The binder covered a largely nonpolar patch on phosphoglucosamine mutase from Gammaproteobacteria, made up of a proline-rich loop, the helix after it and the end of the target chain. The binder was a 63-residue miniprotein that laid two helices across this surface.

Target sequence: MSNRKYFGTDGIRGRVGDAPITPEFVLKLGWAAGKVLARHGSRKIIIGKDTRISGYMLESALEAGLAAAGLSASFTGPMPTPAIAYLTRAFRAEAGIVISASHNPFYDNGIKFFSIEGTKLPDDVEEAIEAEMEKELTCVDSAELGKASRIVDAAGALH

Starting binder: SRLEKEKRRMEKELDKMLKRYFKILKKLDKDPDSEELEEEKEERYDELDEAFEEYEKLLEEMQ

Predicted structure:
């Protein structure tokens, strides 16, 4: 019936601690997104966040999910949302993710995805992620776990 | 076009600002308790935020 259960125009938003903005949901989301996005190759994901303290918790959950799916990610730390869209396109990253709820109260947060072109994910990709979230989480072999890196070594990637 | 030239000019400036910001993050990784570096990070973040707002306005105008 409904096209999307979780994805809206501005990604997935809510009060931290209430569904869907919980650490277990975000972990599952990272895993599901990792499974779907890995279909397109071995490119990395770029992840940023705004300055909200809840971003640290949600970032850790997202990282664990992506790693379990075998997709590597680079974390920028605090970074404006449009900068993540820009970096995703400039680096040709498979996707960008920002943990932010711009203009929402401090106790909210959200997860927004960007395509390799720095735009909203195609509808069929969002639908595939939500379908994957209905499956049981499985980890890839330990040798295939996705790696997290901090953007401290990414200065050369901007040319 | 005129808008494409302006876009490229902004992108060059954004790249400079991002490189500077990443260098600060790298310094903070080595010296995480530095109040001076933390303040510089906050100032550069605010500048990035403003610059990207202008960039997004240009992209909307080009649509």
């Amino acid at each position: 019936m409904s096209n999307r259960k979780y994805f809206g125009t501005d990604g997935i938003r809510g009060r931290v601690g209430d569904a869907p903005i919980t650490p277990e949901f975000v972990l599952k989301l990272g895993w599901a997104a990792g499974k779907v996005l890995a279909r397109h190759g071995s490119r990395k994901i770029i992840i940023g966040k705004d300055t909200r303290i809840s971003g640290y918790m949600l970032e850790s959950a997202l990282e664990a999910g992506l790693a379990a799916a075998g997709l590597s990610a680079s974390f920028t730390g605090p970074m404006p949302t449009p900068a993540i869209a820009y970096l995703t396109r400039a680096f040709r990253a498979e996707a960008g993710i920002v943990i932010s709820a711009s203009h929402n109260p401090f106790y909210d947060n959200g997860i927004k995805f960007f395509s390799i072109e720095g735009t909203k994910l195609p509808d069929d990709v969002e639908e595939a992620i939500e379908a994957e979230m209905e499956k049981e989480l499985t980890c890839v072999d330990s040798a295939e776990l996705g790696k997290a890196s901090r953007i401290v070594d990414a200065a050369g990637a901007l040319h | 076009s005129r808008l494409e030239k302006e876009k490229r000019r902004m992108e060059k400036e954004l790249d400079k600002m991002l490189k500077r910001y990443f260098k600060i993050l790298k310094k903070l990784d080595k010296d995480p308790d530095s109040e001076e570096l933390e303040e510089e990070k906050e100032e550069r973040y605010d500048e990035l935020d403003e610059a990207f707002e202008e960039y997004e306005k240009l992209l909307e105008e080009m649509q």

All structures and binding effects here were computed, not measured. Each step was compared with the parent, the best design up to that point. Mutations were always in the binder, and residues numbered above 63 belong to the target.

## Step 1: Tyr45

Carrying tyrosine 45 to serine, the binder was predicted to be much weaker than the parent. The tyrosine, on the second helix, had lain against the target's Pro78, Met79 and Pro80, whereas serine made no lasting contact. Aromatic rings stack well on prolines, and serine was presumably too short to replace that surface.

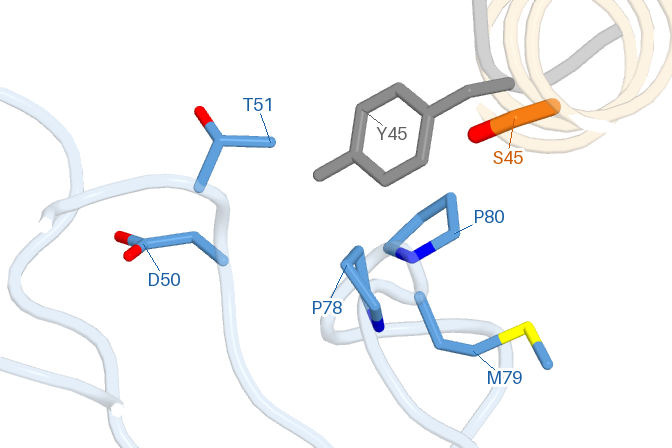
Tyrosine 45 to serine near Pro78, Met79 and Pro80, with the old side chain gray, the new one orange and target residues blue. Throughout, dashed lines are the polar contacts of just the one model drawn; only those that persist from model to model count as bonds in the text.

## Step 2: Tyr45 and Phe52

With tyrosine 45 to threonine and phenylalanine 52 to tyrosine, binding was expected to fall sharply. The binder shifted its pose. Thr45 reached only Pro80, and residue 52, on the same helix, traded Ala83 and Tyr86 for Thr81 while keeping Pro82. Losing the ring at 45 may have been enough, but the two effects could not be separated.

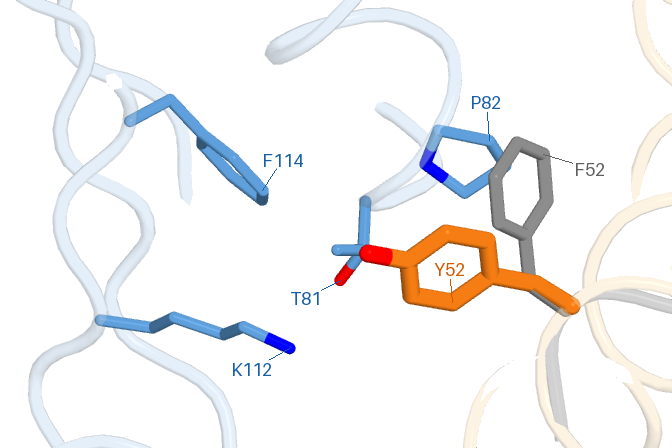
Phenylalanine 52 to tyrosine near Thr81 and Pro82, with the old binder laid onto the new pose.

## Step 3: Lys19

The binder bearing lysine 19 to tyrosine engaged the target about as tightly as the parent in the prediction. This first-helix lysine had touched Leu158 and hydrogen-bonded to the His159 backbone. Tyrosine rested on Ala155 instead, apparently an even trade.

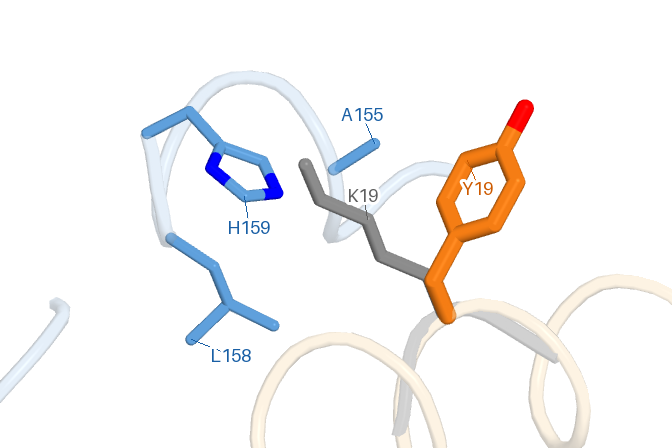
Lysine 19 to tyrosine beside Ala155, Leu158 and His159.

## Step 4: Glu11

Carrying glutamate 11 to alanine, the binder was probably no different in strength from the parent. Side-chain packing of this first-helix residue on Tyr86 gave way to a backbone hydrogen bond, and the binder's Tyr55 lost its hydrogen bond to Arg89. Neither lost contact seemed essential.

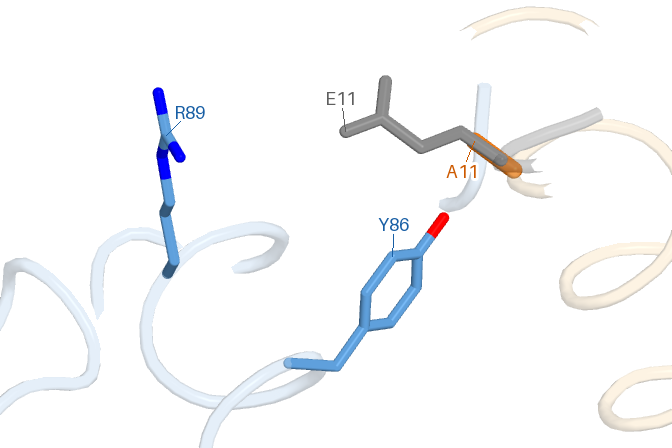
Glutamate 11 to alanine near Tyr86 and Arg89.

## Step 5: Lys26

After lysine 26 to glutamate, predicted binding stayed level. The lysine had leaned on Val152 from the first helix, while glutamate found no consistent partner. Tolerance of a charge reversal suggested a peripheral position.

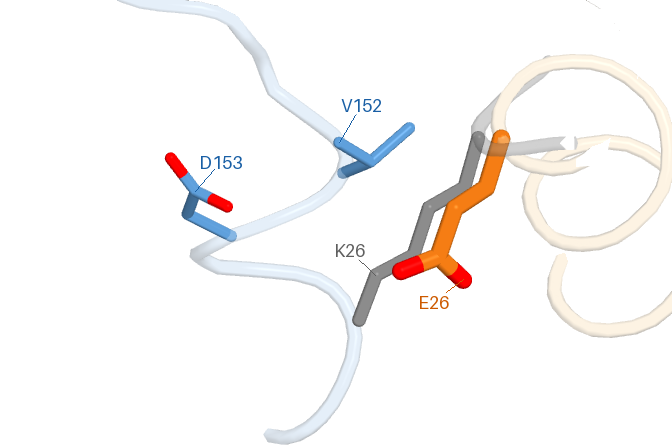
Lysine 26 to glutamate near Val152 and Asp153.

## Step 6: Leu18

The binder bearing leucine 18 to phenylalanine was modelled as engaging the target far less tightly. Leucine had sat against Met79 and Tyr86, in the middle of the first helix's contact face. Phenylalanine also reached Ala83, Leu87 and Leu158, but the binder's Phe22 lost Leu87. The ring probably crowded a space that leucine already fitted.

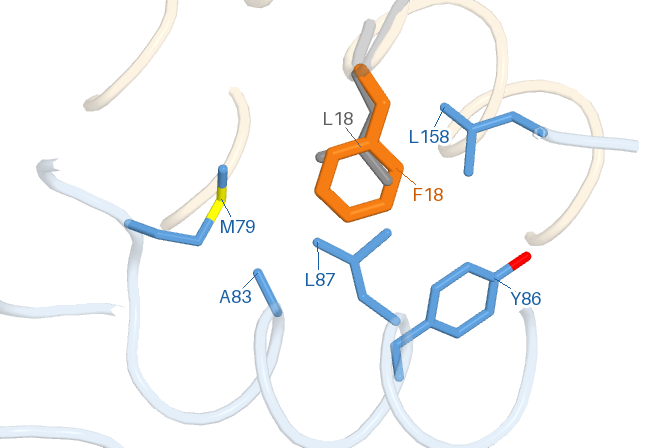
Leucine 18 to phenylalanine among Met79, Ala83, Tyr86, Leu87 and Leu158.

## Step 7: Phe52

Carrying phenylalanine 52 to isoleucine, the binder was probably much weaker than the parent. Isoleucine touched the same Pro82, Ala83 and Tyr86, and the binder's Leu18 gained Leu87, so the contacts did not explain the loss. A side chain branched next to the backbone may have sat poorly in the helix.

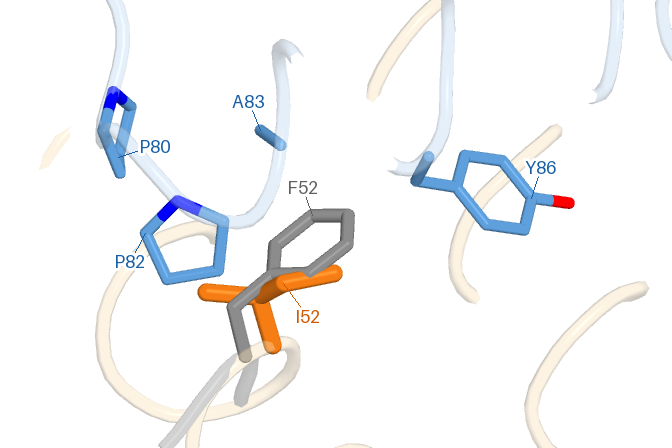
Phenylalanine 52 to isoleucine beside Pro82, Ala83 and Tyr86.

## Step 8: Leu18

With leucine 18 to isoleucine, binding was expected to decrease. Isoleucine kept Tyr86 and picked up Leu87 and Leu158, but let go of Met79. Since the two side chains are equally large and oily, this site appeared to select for shape.

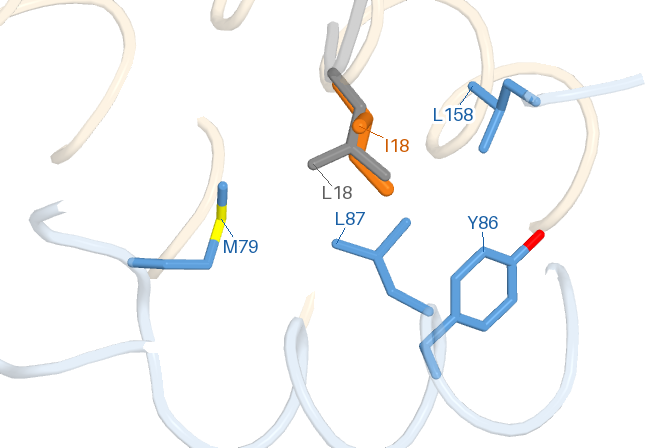
Leucine 18 to isoleucine among Met79, Tyr86, Leu87 and Leu158.

## Step 9: Asp15

The binder bearing aspartate 15 to asparagine was predicted to engage the target more tightly, and became the parent. Asparagine preserved the first helix's hydrogen bond to Tyr86 and added packing against Leu158 and His159, although the binder's Phe22 lost Leu87. A neutral amide is cheaper to bury than a carboxylate, which plausibly let it settle against the end of the target chain.

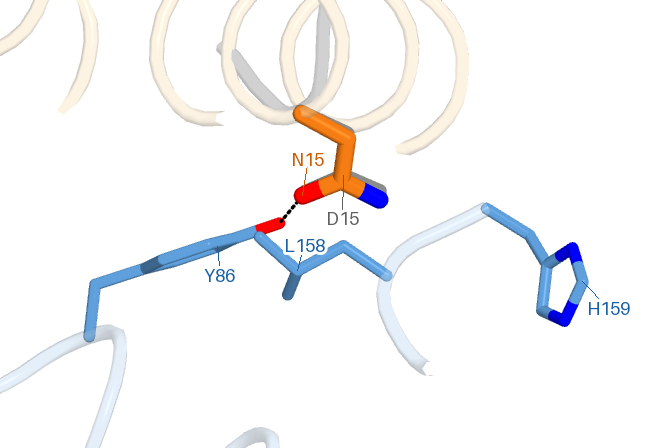
Aspartate 15 to asparagine beside Tyr86, Leu158 and His159.

## Step 10: Leu18 and Phe52

Carrying leucine 18 to valine and phenylalanine 52 to tryptophan, the binder was probably far weaker than its new parent. It could not be placed reliably on the target. Valine may have underfilled the space by Met79, Tyr86 and Leu158, or tryptophan overfilled that by Pro82 and Ala83.

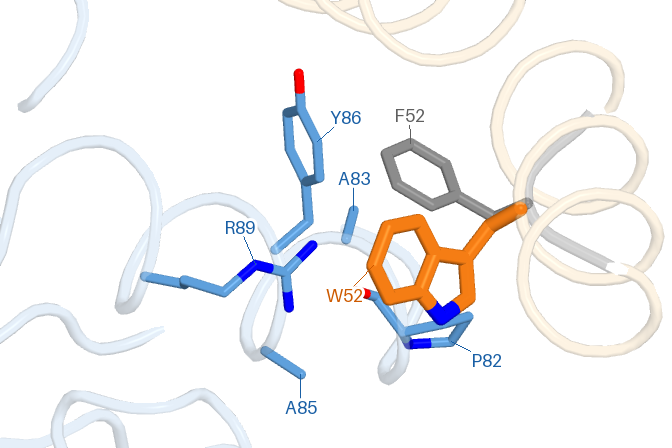
Phenylalanine 52 to tryptophan near Pro82, Ala83 and Tyr86, with the variant laid onto the earlier design's pose.

## Step 11: Tyr45

After tyrosine 45 to aspartate, predicted binding dropped steeply, and no trustworthy pose emerged. In the parent, the ring had covered the target's Thr51, Pro78, Met79 and Pro80. A short, charged side chain was presumably a poor match for that mostly nonpolar surface.

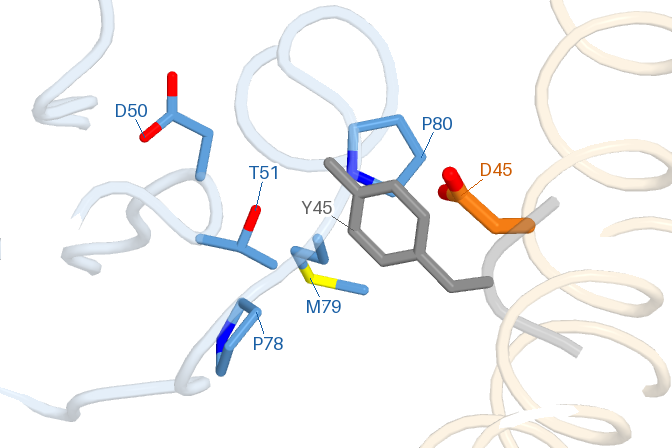
Tyrosine 45 to aspartate near the target's Thr51, Pro78, Met79 and Pro80.

## Step 12: Lys41 and Phe52

The binder bearing lysine 41 to arginine and phenylalanine 52 to alanine was computed to bind more tightly, and both mutations were carried forward. On the second helix, Arg41 only grazed Pro78, as lysine had, and also brushed the target's Thr51. Ala52 kept Pro82 and Ala83 but gave up Tyr86.

Elsewhere, the binder's Leu14, Leu18 and Leu48 gained packing on Tyr86, Leu87 and Pro80, respectively, while Glu11 lost its packing on Tyr86 and Asp29 its salt bridge to Arg150. The small alanine may have let the helices seat better, but neither mutation was tested alone.

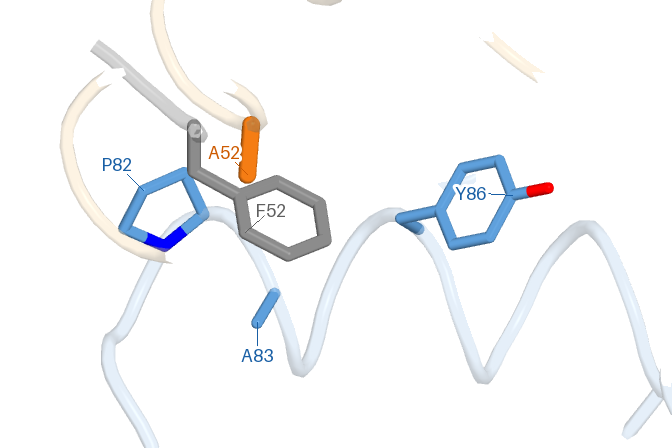
Phenylalanine 52 to alanine beside Pro82, Ala83 and Tyr86.

## Step 13: Leu48

Carrying leucine 48 to valine, the binder was probably about as strong as the parent. The shorter side chain on the second helix held Pro80 but lost Ala83. In possible compensation, the binder's Glu53 met Pro82 and Asp29 paired with Arg150 again.

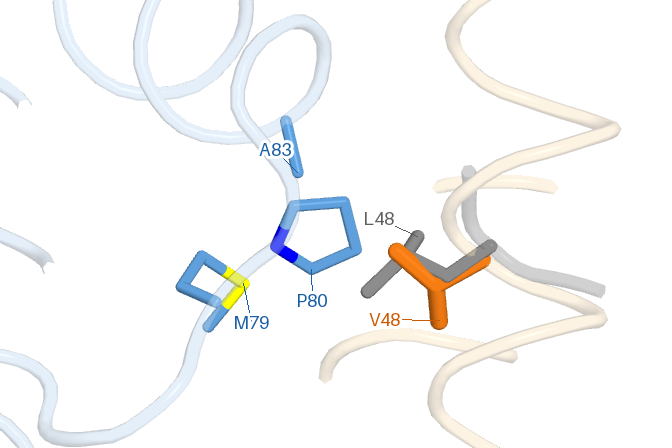
Leucine 48 to valine near Pro80 and Ala83.

## Step 14: Leu48 and Tyr55

With leucine 48 to phenylalanine and tyrosine 55 to histidine, binding was expected to fall sharply, and the pose became uncertain. Phenylalanine may have been too bulky against Pro80 and Ala83, or the smaller, more polar histidine may have covered Tyr86 less well than tyrosine had.

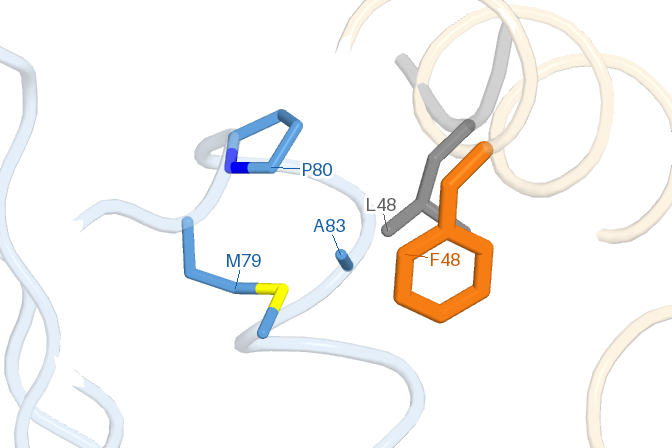
Leucine 48 to phenylalanine near Met79, Pro80 and Ala83.

## Step 15: Tyr21 and Leu25

The binder bearing tyrosine 21 to leucine and leucine 25 to lysine, both on the first helix, was predicted to engage the target less tightly. Leu21 kept Met79 but lost tyrosine's packing on Pro78 and its hydrogen bond to that residue's backbone. Where Leu25 had only skimmed Thr76 and Pro78, lysine hydrogen-bonded to both backbones, and the Asp29 salt bridge returned. These gains apparently fell short of replacing the tyrosine.

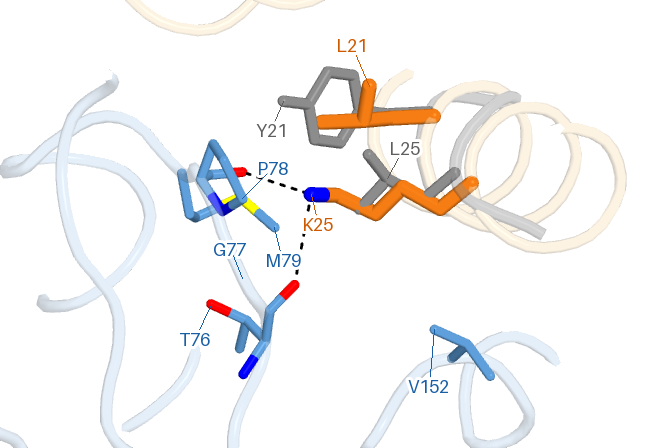
Tyrosine 21 to leucine and leucine 25 to lysine near Thr76, Pro78 and Met79.

## Step 16: Phe22 and Tyr45

Carrying phenylalanine 22 to tryptophan and tyrosine 45 to lysine, the binder was probably much weaker, with no dependable pose. Phe22 had nestled among Met79, Ile151, Val152 and Ala155, where tryptophan might not fit. However, removing Tyr45 from the proline loop could alone have explained the loss.

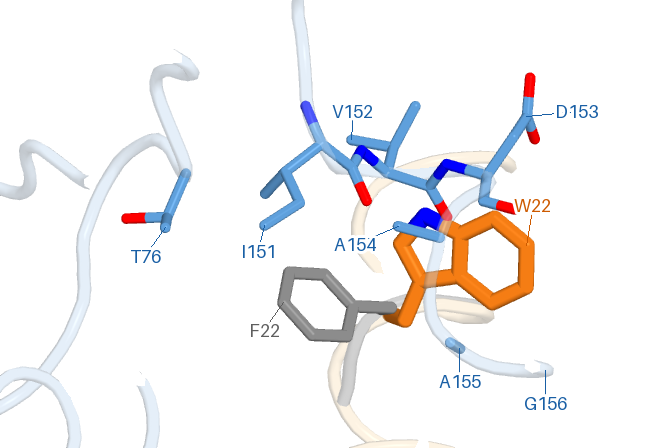
Phenylalanine 22 to tryptophan near Ile151, Val152 and Ala155, with the variant laid onto the earlier design's pose.

## Step 17: Glu11 and Tyr21

After glutamate 11 to glutamine and tyrosine 21 to methionine, binding was expected to decrease. Gln11 lost the backbone hydrogen bond to Tyr86 and hardly met that residue, while Met21 kept Met79 but lost both interactions with Pro78. New contacts from the binder's Phe22 to Thr76, Leu25 to Pro78 and Asp29 to Arg150 did not make up the difference. As position 11 had earlier tolerated alanine, the tyrosine was the likelier cause.

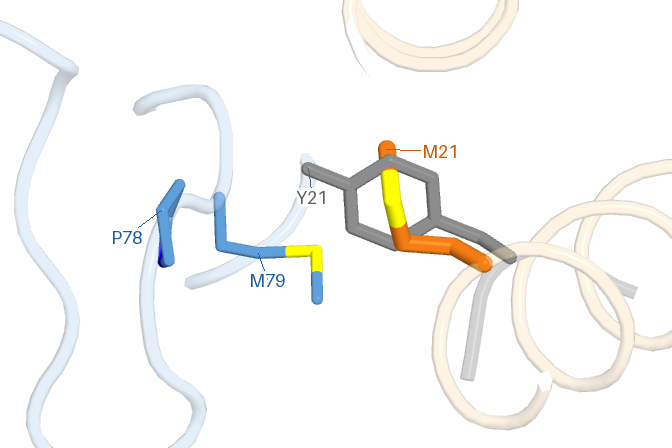
Tyrosine 21 to methionine beside Pro78 and Met79.

## The final design

The best design came from step 12 and carried aspartate 15 to asparagine, lysine 41 to arginine and phenylalanine 52 to alanine. It was predicted to bind far better than the starting design, with a confidently modelled interface.

Final binder: SRLEKEKRRMEKELNKMLKRYFKILKKLDKDPDSEELEEEREERYDELDEAAEEYEKLLEEMQ

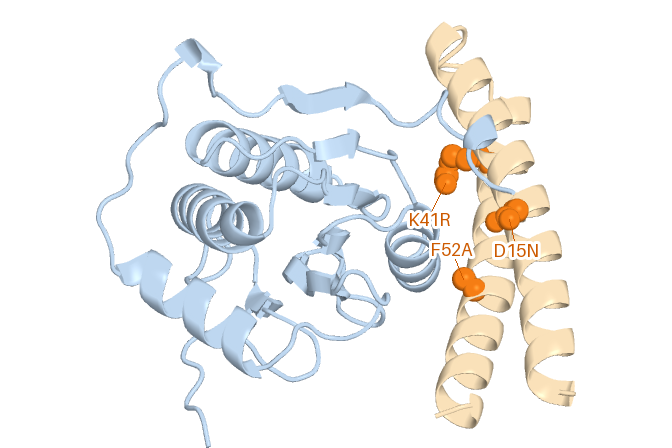
The final complex, with the target pale blue, the binder pale orange and side chains that differ from the start as orange spheres.

## What the target wanted

The predictions favored tyrosine at binder position 45, covering Pro78 to Pro80, and leucine at 18, fitted among Met79, Tyr86, Leu87 and Leu158. At 15 they preferred a neutral amide that could hydrogen-bond to Tyr86. On the evidence of paired mutations, they also favored tyrosine at 21, reaching the Pro78 backbone, and alanine at 52 together with arginine at 41. Phe22, Leu48 and Tyr55 supplied further nonpolar packing, with valine tolerated at 48, while positions 11, 19 and 26 each accepted a very different side chain.

The predictions argued against small or charged residues at 45, phenylalanine at 18, and isoleucine at 18 or 52. Larger rings at 22, 48 and 52 appeared only in unfavorable pairs, and so remained suspect. Overall, a close fit seemed to matter more than touching additional target residues.